Engineer: The target is the lysozyme inhibitor LprI-like N-terminal domain-containing protein from Xanthomonas.

Target sequence: MKRNTMLALVVVLGGLPALAHAQDCEEGATTAAQVRNCLSGKDDALLDKAYAETLRRARTQDATLAPKLSLAQASWLKFAQDSCEYTVASSTLQTNSNDARLMCMQTFIQARIRVLNGYQRALEQER

Starting nanobody, numbered sequentially along the chain: QVQLVESGGGLVQAGGSLRLSCGASGTIYYIDTMGWYRQASGKQRELVASITIPGETNYADSVKGRFTISRDNAKNTVYLQMNSLKPEDTAVYYCKAELGKGVRLRSYWGQGTQVTVSS

Predicted starting complex, target first:
Amino acid sequence: MKRNTMLALVVVLGGLPALAHAQDCEEGATTAAQVRNCLSGKDDALLDKAYAETLRRARTQDATLAPKLSLAQASWLKFAQDSCEYTVASSTLQTNSNDARLMCMQTFIQARIRVLNGYQRALEQER
Amino acid sequence: QVQLVESGGGLVQAGGSLRLSCGASGTIYYIDTMGWYRQASGKQRELVASITIPGETNYADSVKGRFTISRDNAKNTVYLQMNSLKPEDTAVYYCKAELGKGVRLRSYWGQGTQVTVSS
Repeated sequence: MKRNTMLALVVVLGGLPALAHAQDCEEGATTAAQVRNCLSGKDDALLDKAYAETLRRARTQDATLAPKLSLAQASWLKFAQDSCEYTVASSTLQTNSNDARLMCMQTFIQARIRVLNGYQRALEQER
Repeated sequence: QVQLVESGGGLVQAGGSLRLSCGASGTIYYIDTMGWYRQASGKQRELVASITIPGETNYADSVKGRFTISRDNAKNTVYLQMNSLKPEDTAVYYCKAELGKGVRLRSYWGQGTQVTVSS
């Protein structure tokens, strides 16, 4: 008589889009530099949180992992900074190299957060 | 709170040896570069030696061949082996660590340890 057709409603409970980050920083800013500085500070805090959690899990798993993670993070920072210096230096037109450097670093930070979170997922998944 | 703890200073005769140690542990910061600086009375603080995590070293010209810097990454400890000491090496020796949190590197200093080389 009645067929119960369940329409699967896929509710995407995704994380906040990157634009929600930008909107918070824009509310109090009067210049583009102020917005960029605010976004850089938020990304740096997220990076710090991702590193600290990765370090905590590494210490719980095996005490010898902490120095390996420290080396990886220090090497990453040097690589990101050097890469962004190359990007700024190789640009054909830039009026404010400090802003260009900050934007470049944000790309590396966001990628590094994804890598660090991936380490945590790998640790949670047993062999 | 980050604290650097130095040890191994003291009085030694010229031509003698000392080994300095400096440890930084229990922090959530990652370590970039560690090193030693010295300050003789009435003079500016100067670099003696530095070492990166992979082991890349840098020495002041006045100590090359006599001093050796090394680090134990597992203990977050840096060492300075000082051989063939001269009266001119007399100074307060300070450990320095460049520690990272997020993308911010900050320099941290120990309290200093006195090295005195007598004639």

Analyst: Every structure and effect on binding discussed here is a model's prediction, not a laboratory measurement.

Engineer: The first variant is I28P/Y30F/G102T. In the binder's CDR1, Ile28 grazes the target's Tyr51 and Leu55, while Tyr30 rests against its Tyr51, Ser70, Gln73, Ala74 and Leu77. Gly102 in CDR3 skims the target's Asp44, Leu47 and Asp48.

Analyst: This is expected to be a much weaker binder, with no reliable placement on the target. Proline restricts the backbone, phenylalanine lacks a hydroxyl and threonine adds bulk, so any of them could be responsible.

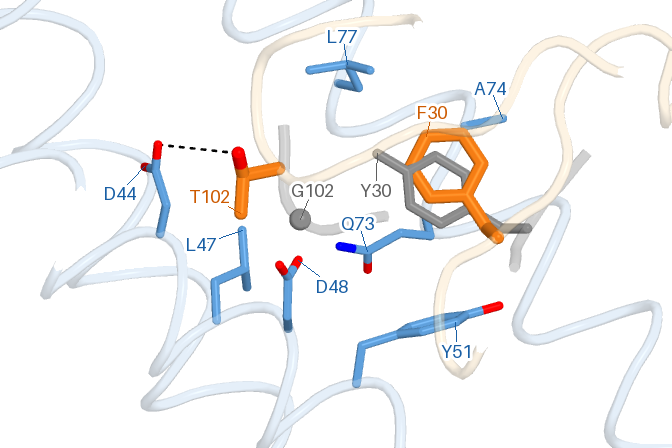
Y30F and G102T near the target's Asp44, Asp48, Tyr51 and Leu77, with old side chains gray, new ones orange and target residues blue. Dashes in these pictures mark polar contacts in a single prediction; the description keeps to bonds found in a majority of the models.

Engineer: What about K101R/V103H/L105D, all in CDR3? Lys101 touches the target's Asp48 and Leu105 its Leu77. Val103 sits against the target's Trp76, Leu77 and Ile109, with a backbone hydrogen bond to Asp44.

Analyst: Again we expect a far weaker binder, and its pose is uncertain. A bulky polar ring and a negative charge may suit that hydrophobic patch poorly.

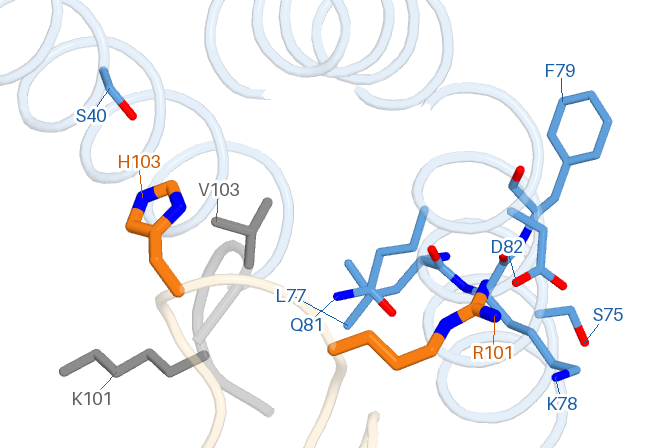
K101R and V103H, laid onto the parent's pose, with the target's Leu77, Lys78, Gln81 and Asp82.

Engineer: And Y30S alone, replacing the ring that touches the target's Tyr51 and the stretch from Ser70 to Leu77?

Analyst: That is enough to make a much weaker binder in the prediction, without a dependable pose. Serine is probably too small and polar to replace that packing.

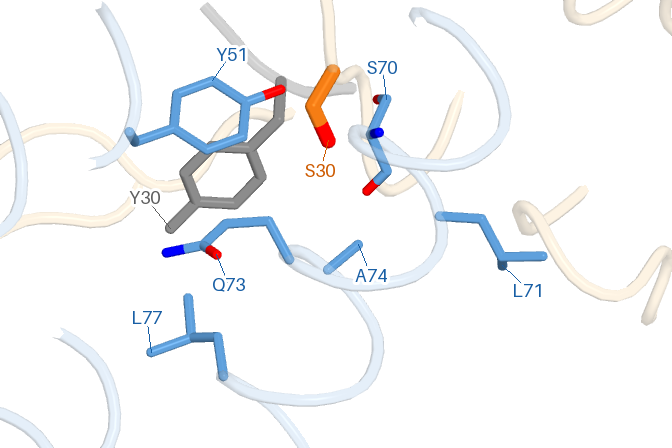
Y30S, laid onto the parent's pose, with the target's Tyr51, Ser70, Gln73 and Leu77.

Engineer: Next is I28K/R104W. Ile28 has only its light contacts, and Arg104 in CDR3 forms a salt bridge with the target's Asp44.

Analyst: A far weaker binder is expected, and the model cannot place it confidently. Tryptophan cannot form that salt bridge, though the lysine may contribute too.

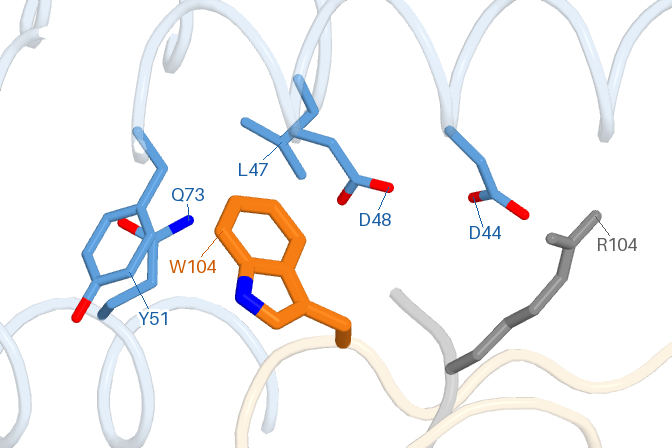
R104W with the target's Asp44, Leu47 and Asp48.

Engineer: How does Y30H/D32Y fare? Tyr30 has its broad packing, and Asp32, also in CDR1, just brushes the target's Ala74.

Analyst: It too is expected to be a much weaker binder, with no trustworthy pose. Histidine may cover the surface less well, or the new tyrosine may crowd it.

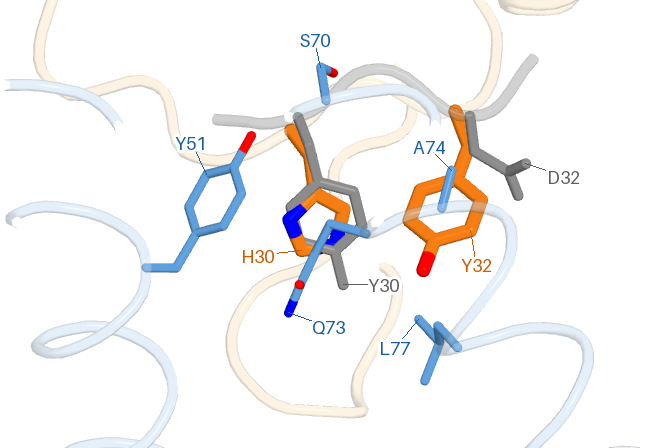
Y30H and D32Y with the target's Tyr51, Ser70, Ala74 and Leu77.

Engineer: Take I28E by itself, replacing the isoleucine that grazes the target's Tyr51 and Leu55.

Analyst: This one is expected to be a stronger binder and becomes the parent. Glu28 only skims the target's Tyr51, Ala52 and Leu55, so its contacts don't explain the gain. The binder's Lys101 now also has a salt bridge to the target's Asp48.

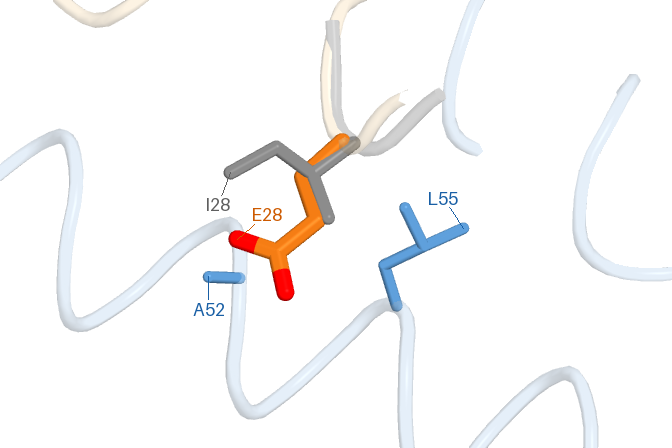
I28E with the target's Ala52 and Leu55.

Engineer: Then comes G100L/K101R/G102A in CDR3. Gly100 has no lasting contact, Lys101 pairs with the target's Asp48, and Gly102 skims its Asp44, Leu47 and Asp48.

Analyst: The expectation is a weaker binder. Leu100 reaches the target's Gln73 and Leu77, Arg101 keeps the salt bridge, and Ala102 touches Asp44 and bonds to Asp48 through its backbone. But the binder shifts, and Tyr30 loses the target's Tyr51 and Gln73, which may outweigh the additions.

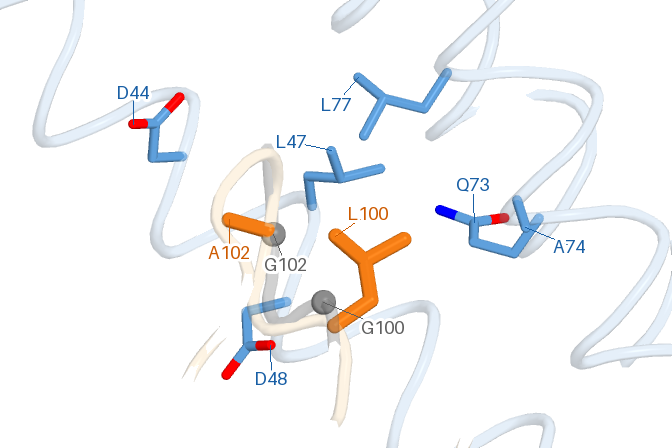
G102A and G100L with the target's Asp44, Asp48, Gln73 and Leu77.

Engineer: What about Y30L/G100L, changing the broadly packed tyrosine and the glycine that lacks a steady partner?

Analyst: It is expected to be a weaker binder than the parent. Leu100 again meets the target's Gln73 and Leu77, but the pose moves and Leu30 touches only its Pro67. The binder's Tyr29 gains contacts, perhaps too little to offset losing the ring's packing and Ile31's backbone bond to the target's Ser70.

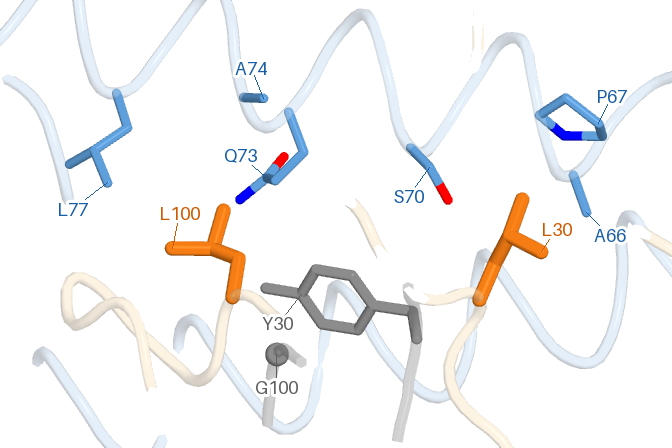
Y30L and G100L, with the old binder laid onto the new pose, near the target's Pro67, Gln73 and Leu77.

Engineer: Consider I53L/G102A. Ile53 in CDR2 lies against the target's Leu71 and Ala74, and Gly102 sits lightly by its Asp44 and Asp48.

Analyst: Here as well, a weaker binder is expected. Leu53 touches the target's Ser70 and Leu71, and Ala102 engages its Asp44 and Asp48. Lys101 loses its salt bridge, so the added methyl may be disturbing the loop.

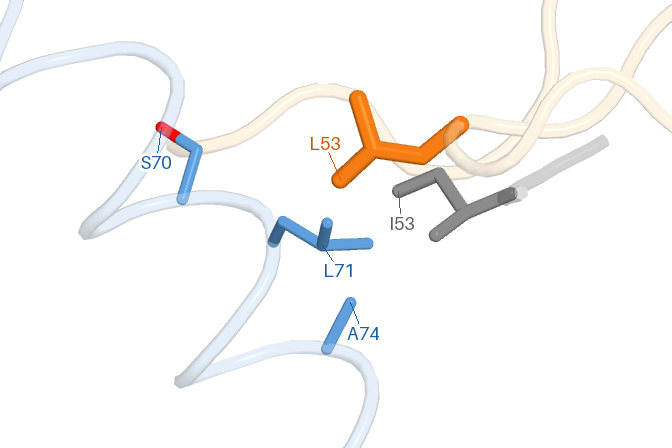
I53L, with the old binder laid onto the new pose, near the target's Ser70, Leu71 and Ala74.

Engineer: And Y30L/V103T? Tyr30 still spans its patch, and Val103 lies against the target's Trp76, Leu77 and Ile109.

Analyst: The pair is expected to give a weaker binder. Thr103 adds a hydrogen bond to the target's Asp44 and touches its Met105, but leaves Trp76 as the pose shifts. Leu30 reaches only the target's Pro67 and Ser70, and that reduced packing may be the cost.

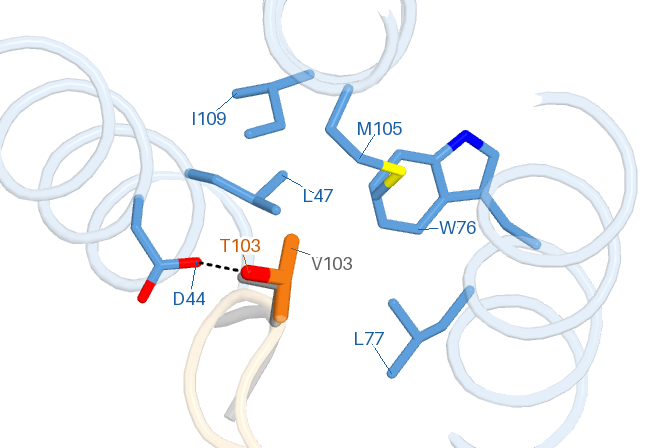
V103T with the target's Asp44, Trp76, Leu77, Met105 and Ile109.

Engineer: Now Y30L/K101R, changing the same tyrosine and the lysine paired with the target's Asp48.

Analyst: It is expected to be about as strong a binder as the parent, which stays. Arg101 keeps the salt bridge, and Leu30 meets the target's Pro67 and Ser70. In the shifted pose, the binder's Tyr29 engages the target's Asp48 and Tyr51, possibly compensating for Tyr30.

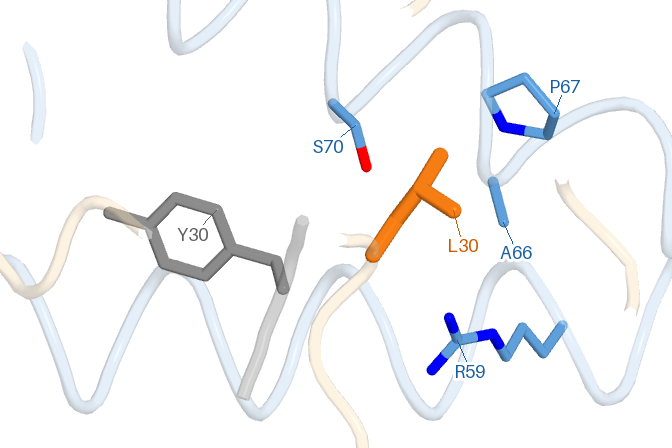
Y30L, with the old binder laid onto the new pose, near the target's Arg59, Pro67 and Ser70.

Engineer: What of K101R/V103T, at the lysine on the target's Asp48 and the valine on its hydrophobic patch?

Analyst: We expect a stronger binder, and both changes carry forward. Thr103 keeps the packing on the target's Trp76, Leu77 and Ile109 and adds a hydrogen bond to Asp44. Arg101 holds the salt bridge, and Gly102 gains a backbone bond to the target's Asp48. Threonine's valine-like shape plus a hydroxyl plausibly suits an oily patch beside an acid, but the credit belongs to the pair.

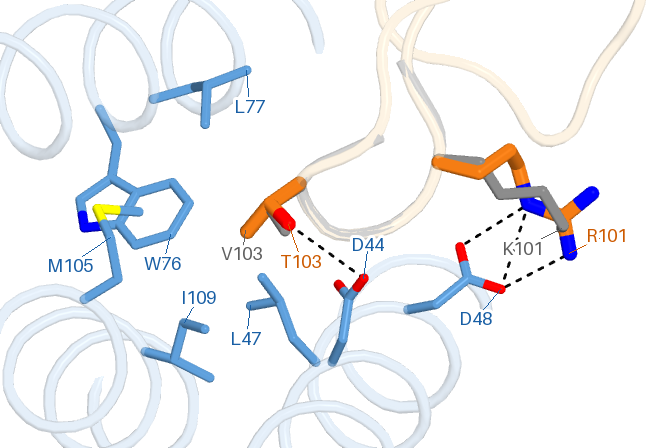
V103T and K101R with the target's Asp44, Asp48, Trp76 and Ile109.

Engineer: Next is Y30V/I53L/G100L. Tyr30 has its wide footprint, Ile53 touches the target's Leu71 and Ala74, and Gly100 has no steady contact.

Analyst: Together they are expected to make a stronger binder, the new parent. The pose shifts, putting Val30 on the target's Ala66, Pro67 and Ser70, Leu53 on its Pro67 and Leu71, and Leu100 on its Gln73 and Leu77. The binder's Tyr29 bonds to Asp48, and Glu28 replaces Thr27 as the backbone partner of the target's Arg59. Leu100 covers part of Tyr30's old patch, which may help, although that was not enough in Y30L/G100L.

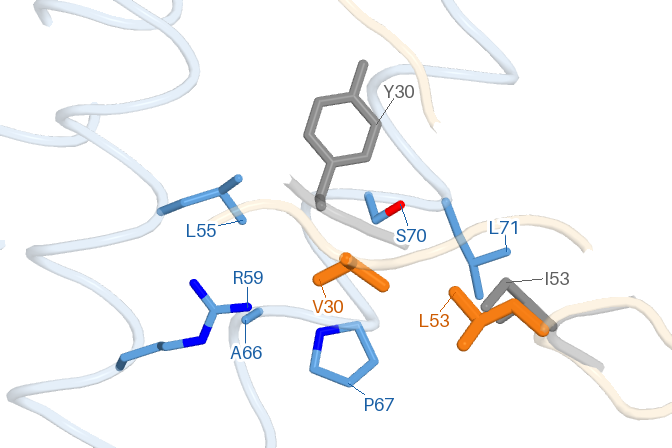
Y30V and I53L, with the old binder laid onto the new pose, near the target's Ala66, Pro67, Ser70 and Leu71.

Engineer: How about G102A/R106Y? Gly102 bonds through its backbone to the target's Asp48, and Arg106 in CDR3 has no stable contact.

Analyst: A much weaker binder is expected. Tyr106 finds no partner either. Ala102 presses against the target's Asp44, Leu47 and Asp48 without the backbone bond, and the binder's Tyr29 stops packing on Asp48. Crowding is plausible, though an indirect effect of Tyr106 remains possible.

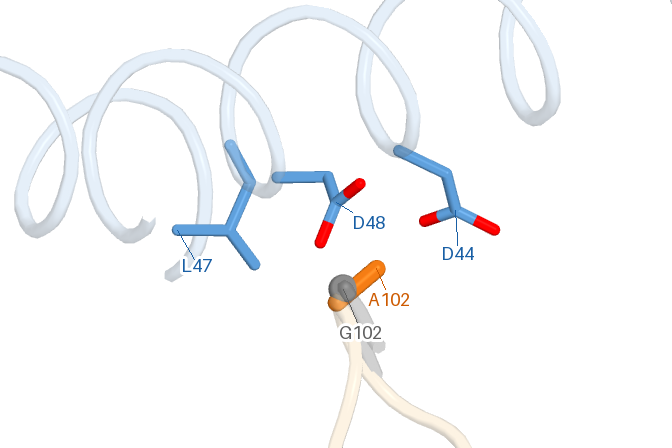
G102A with the target's Asp44, Leu47 and Asp48.

Engineer: Then L53P/R104S. Leu53 rests on the target's Pro67 and Leu71, and Arg104 pairs with its Asp44.

Analyst: That is expected to be a far weaker binder. Pro53 keeps only Pro67, Ser104 has no lasting contact, and the binder's Asp32 loses a hydrogen bond to the target's Ser70. Lost packing and the lost salt bridge could both matter.

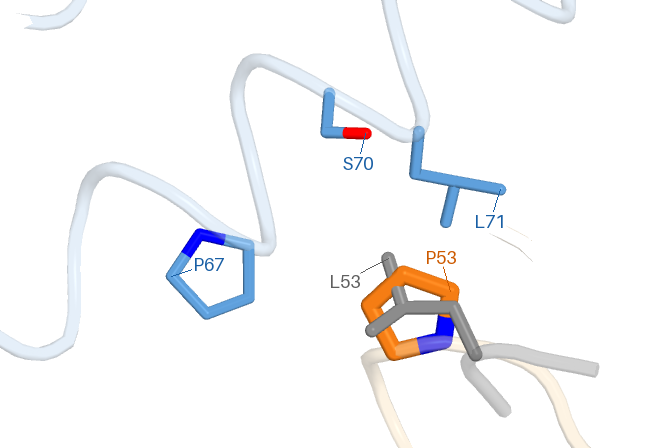
L53P with the target's Pro67, Ser70 and Leu71.

Engineer: And P54D/G102A? Pro54 in CDR2 touches the target's Leu71, and Gly102 has its backbone bond to Asp48.

Analyst: The prediction is a weaker binder. Asp54 still touches Leu71, and Ala102 keeps the bond while pressing on the target's Asp44, but Thr103 loses its extra hydrogen bond there. Every variant with Ala102 falls behind, suggesting a tight fit, though that change never appears alone.

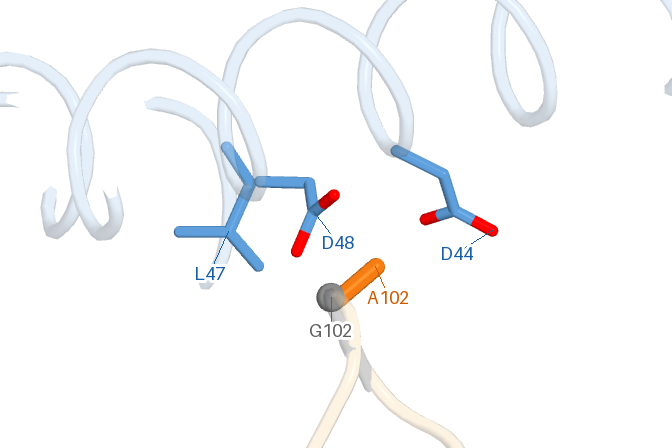
G102A beside the target's Asp44, Leu47 and Asp48.

Engineer: What about D32L/P54D? Asp32 hydrogen-bonds to the target's Ser70, and Pro54 lies against its Leu71.

Analyst: This is expected to be a stronger binder, and both changes stay. Leu32 packs against Ser70 in place of the bond, and Asp54 keeps the Leu71 contact. Covering that surface with an uncharged side chain may be more favorable, but the two effects cannot be separated.

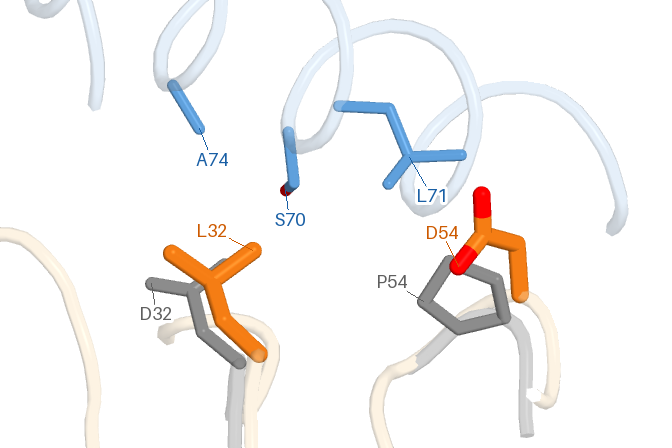
D32L and P54D with the target's Ser70, Leu71 and Ala74.

Engineer: Which design is best overall?

Analyst: That last variant, which carries I28E/Y30V/D32L/I53L/P54D/G100L/K101R/V103T. It has a confidently modelled interface and is expected to be a far stronger binder than the starting design.

Final sequence: QVQLVESGGGLVQAGGSLRLSCGASGTEYVILTMGWYRQASGKQRELVASITLDGETNYADSVKGRFTISRDNAKNTVYLQMNSLKPEDTAVYYCKAELLRGTRLRSYWGQGTQVTVSS

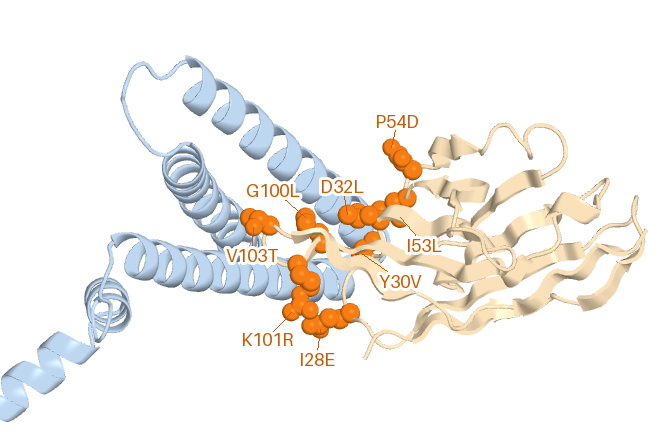
The whole final complex, with the target pale blue, the binder pale orange and side chains that differ from the start as orange spheres.

Engineer: So what does this target want from a binder?

Analyst: The predictions favor a CDR3 that complements the target's two acids, with Arg104 on Asp44, Arg101 on Asp48 and a glycine at 102 lying close to both. At 103 they favor a compact side chain such as threonine, which bonds to Asp44 while packing on the target's Trp76, Leu77 and Ile109.

They also favor aliphatic side chains at binder positions 30, 32, 53 and 100, covering the target's helical surface from Ala66 to Leu77. The binder's Tyr29 engages the target's Asp48, Tyr51 and Ala52, while glutamate is favored over isoleucine at 28, for unclear reasons.

The clearest thing to avoid is serine at 30, and Tyr30 is replaced with a predicted gain only alongside other changes. On the evidence of combined changes, the predictions also disfavor enlarging Gly102, removing Arg104's charge, putting proline at 28 or 53, and placing histidine at 103 with aspartate at 105.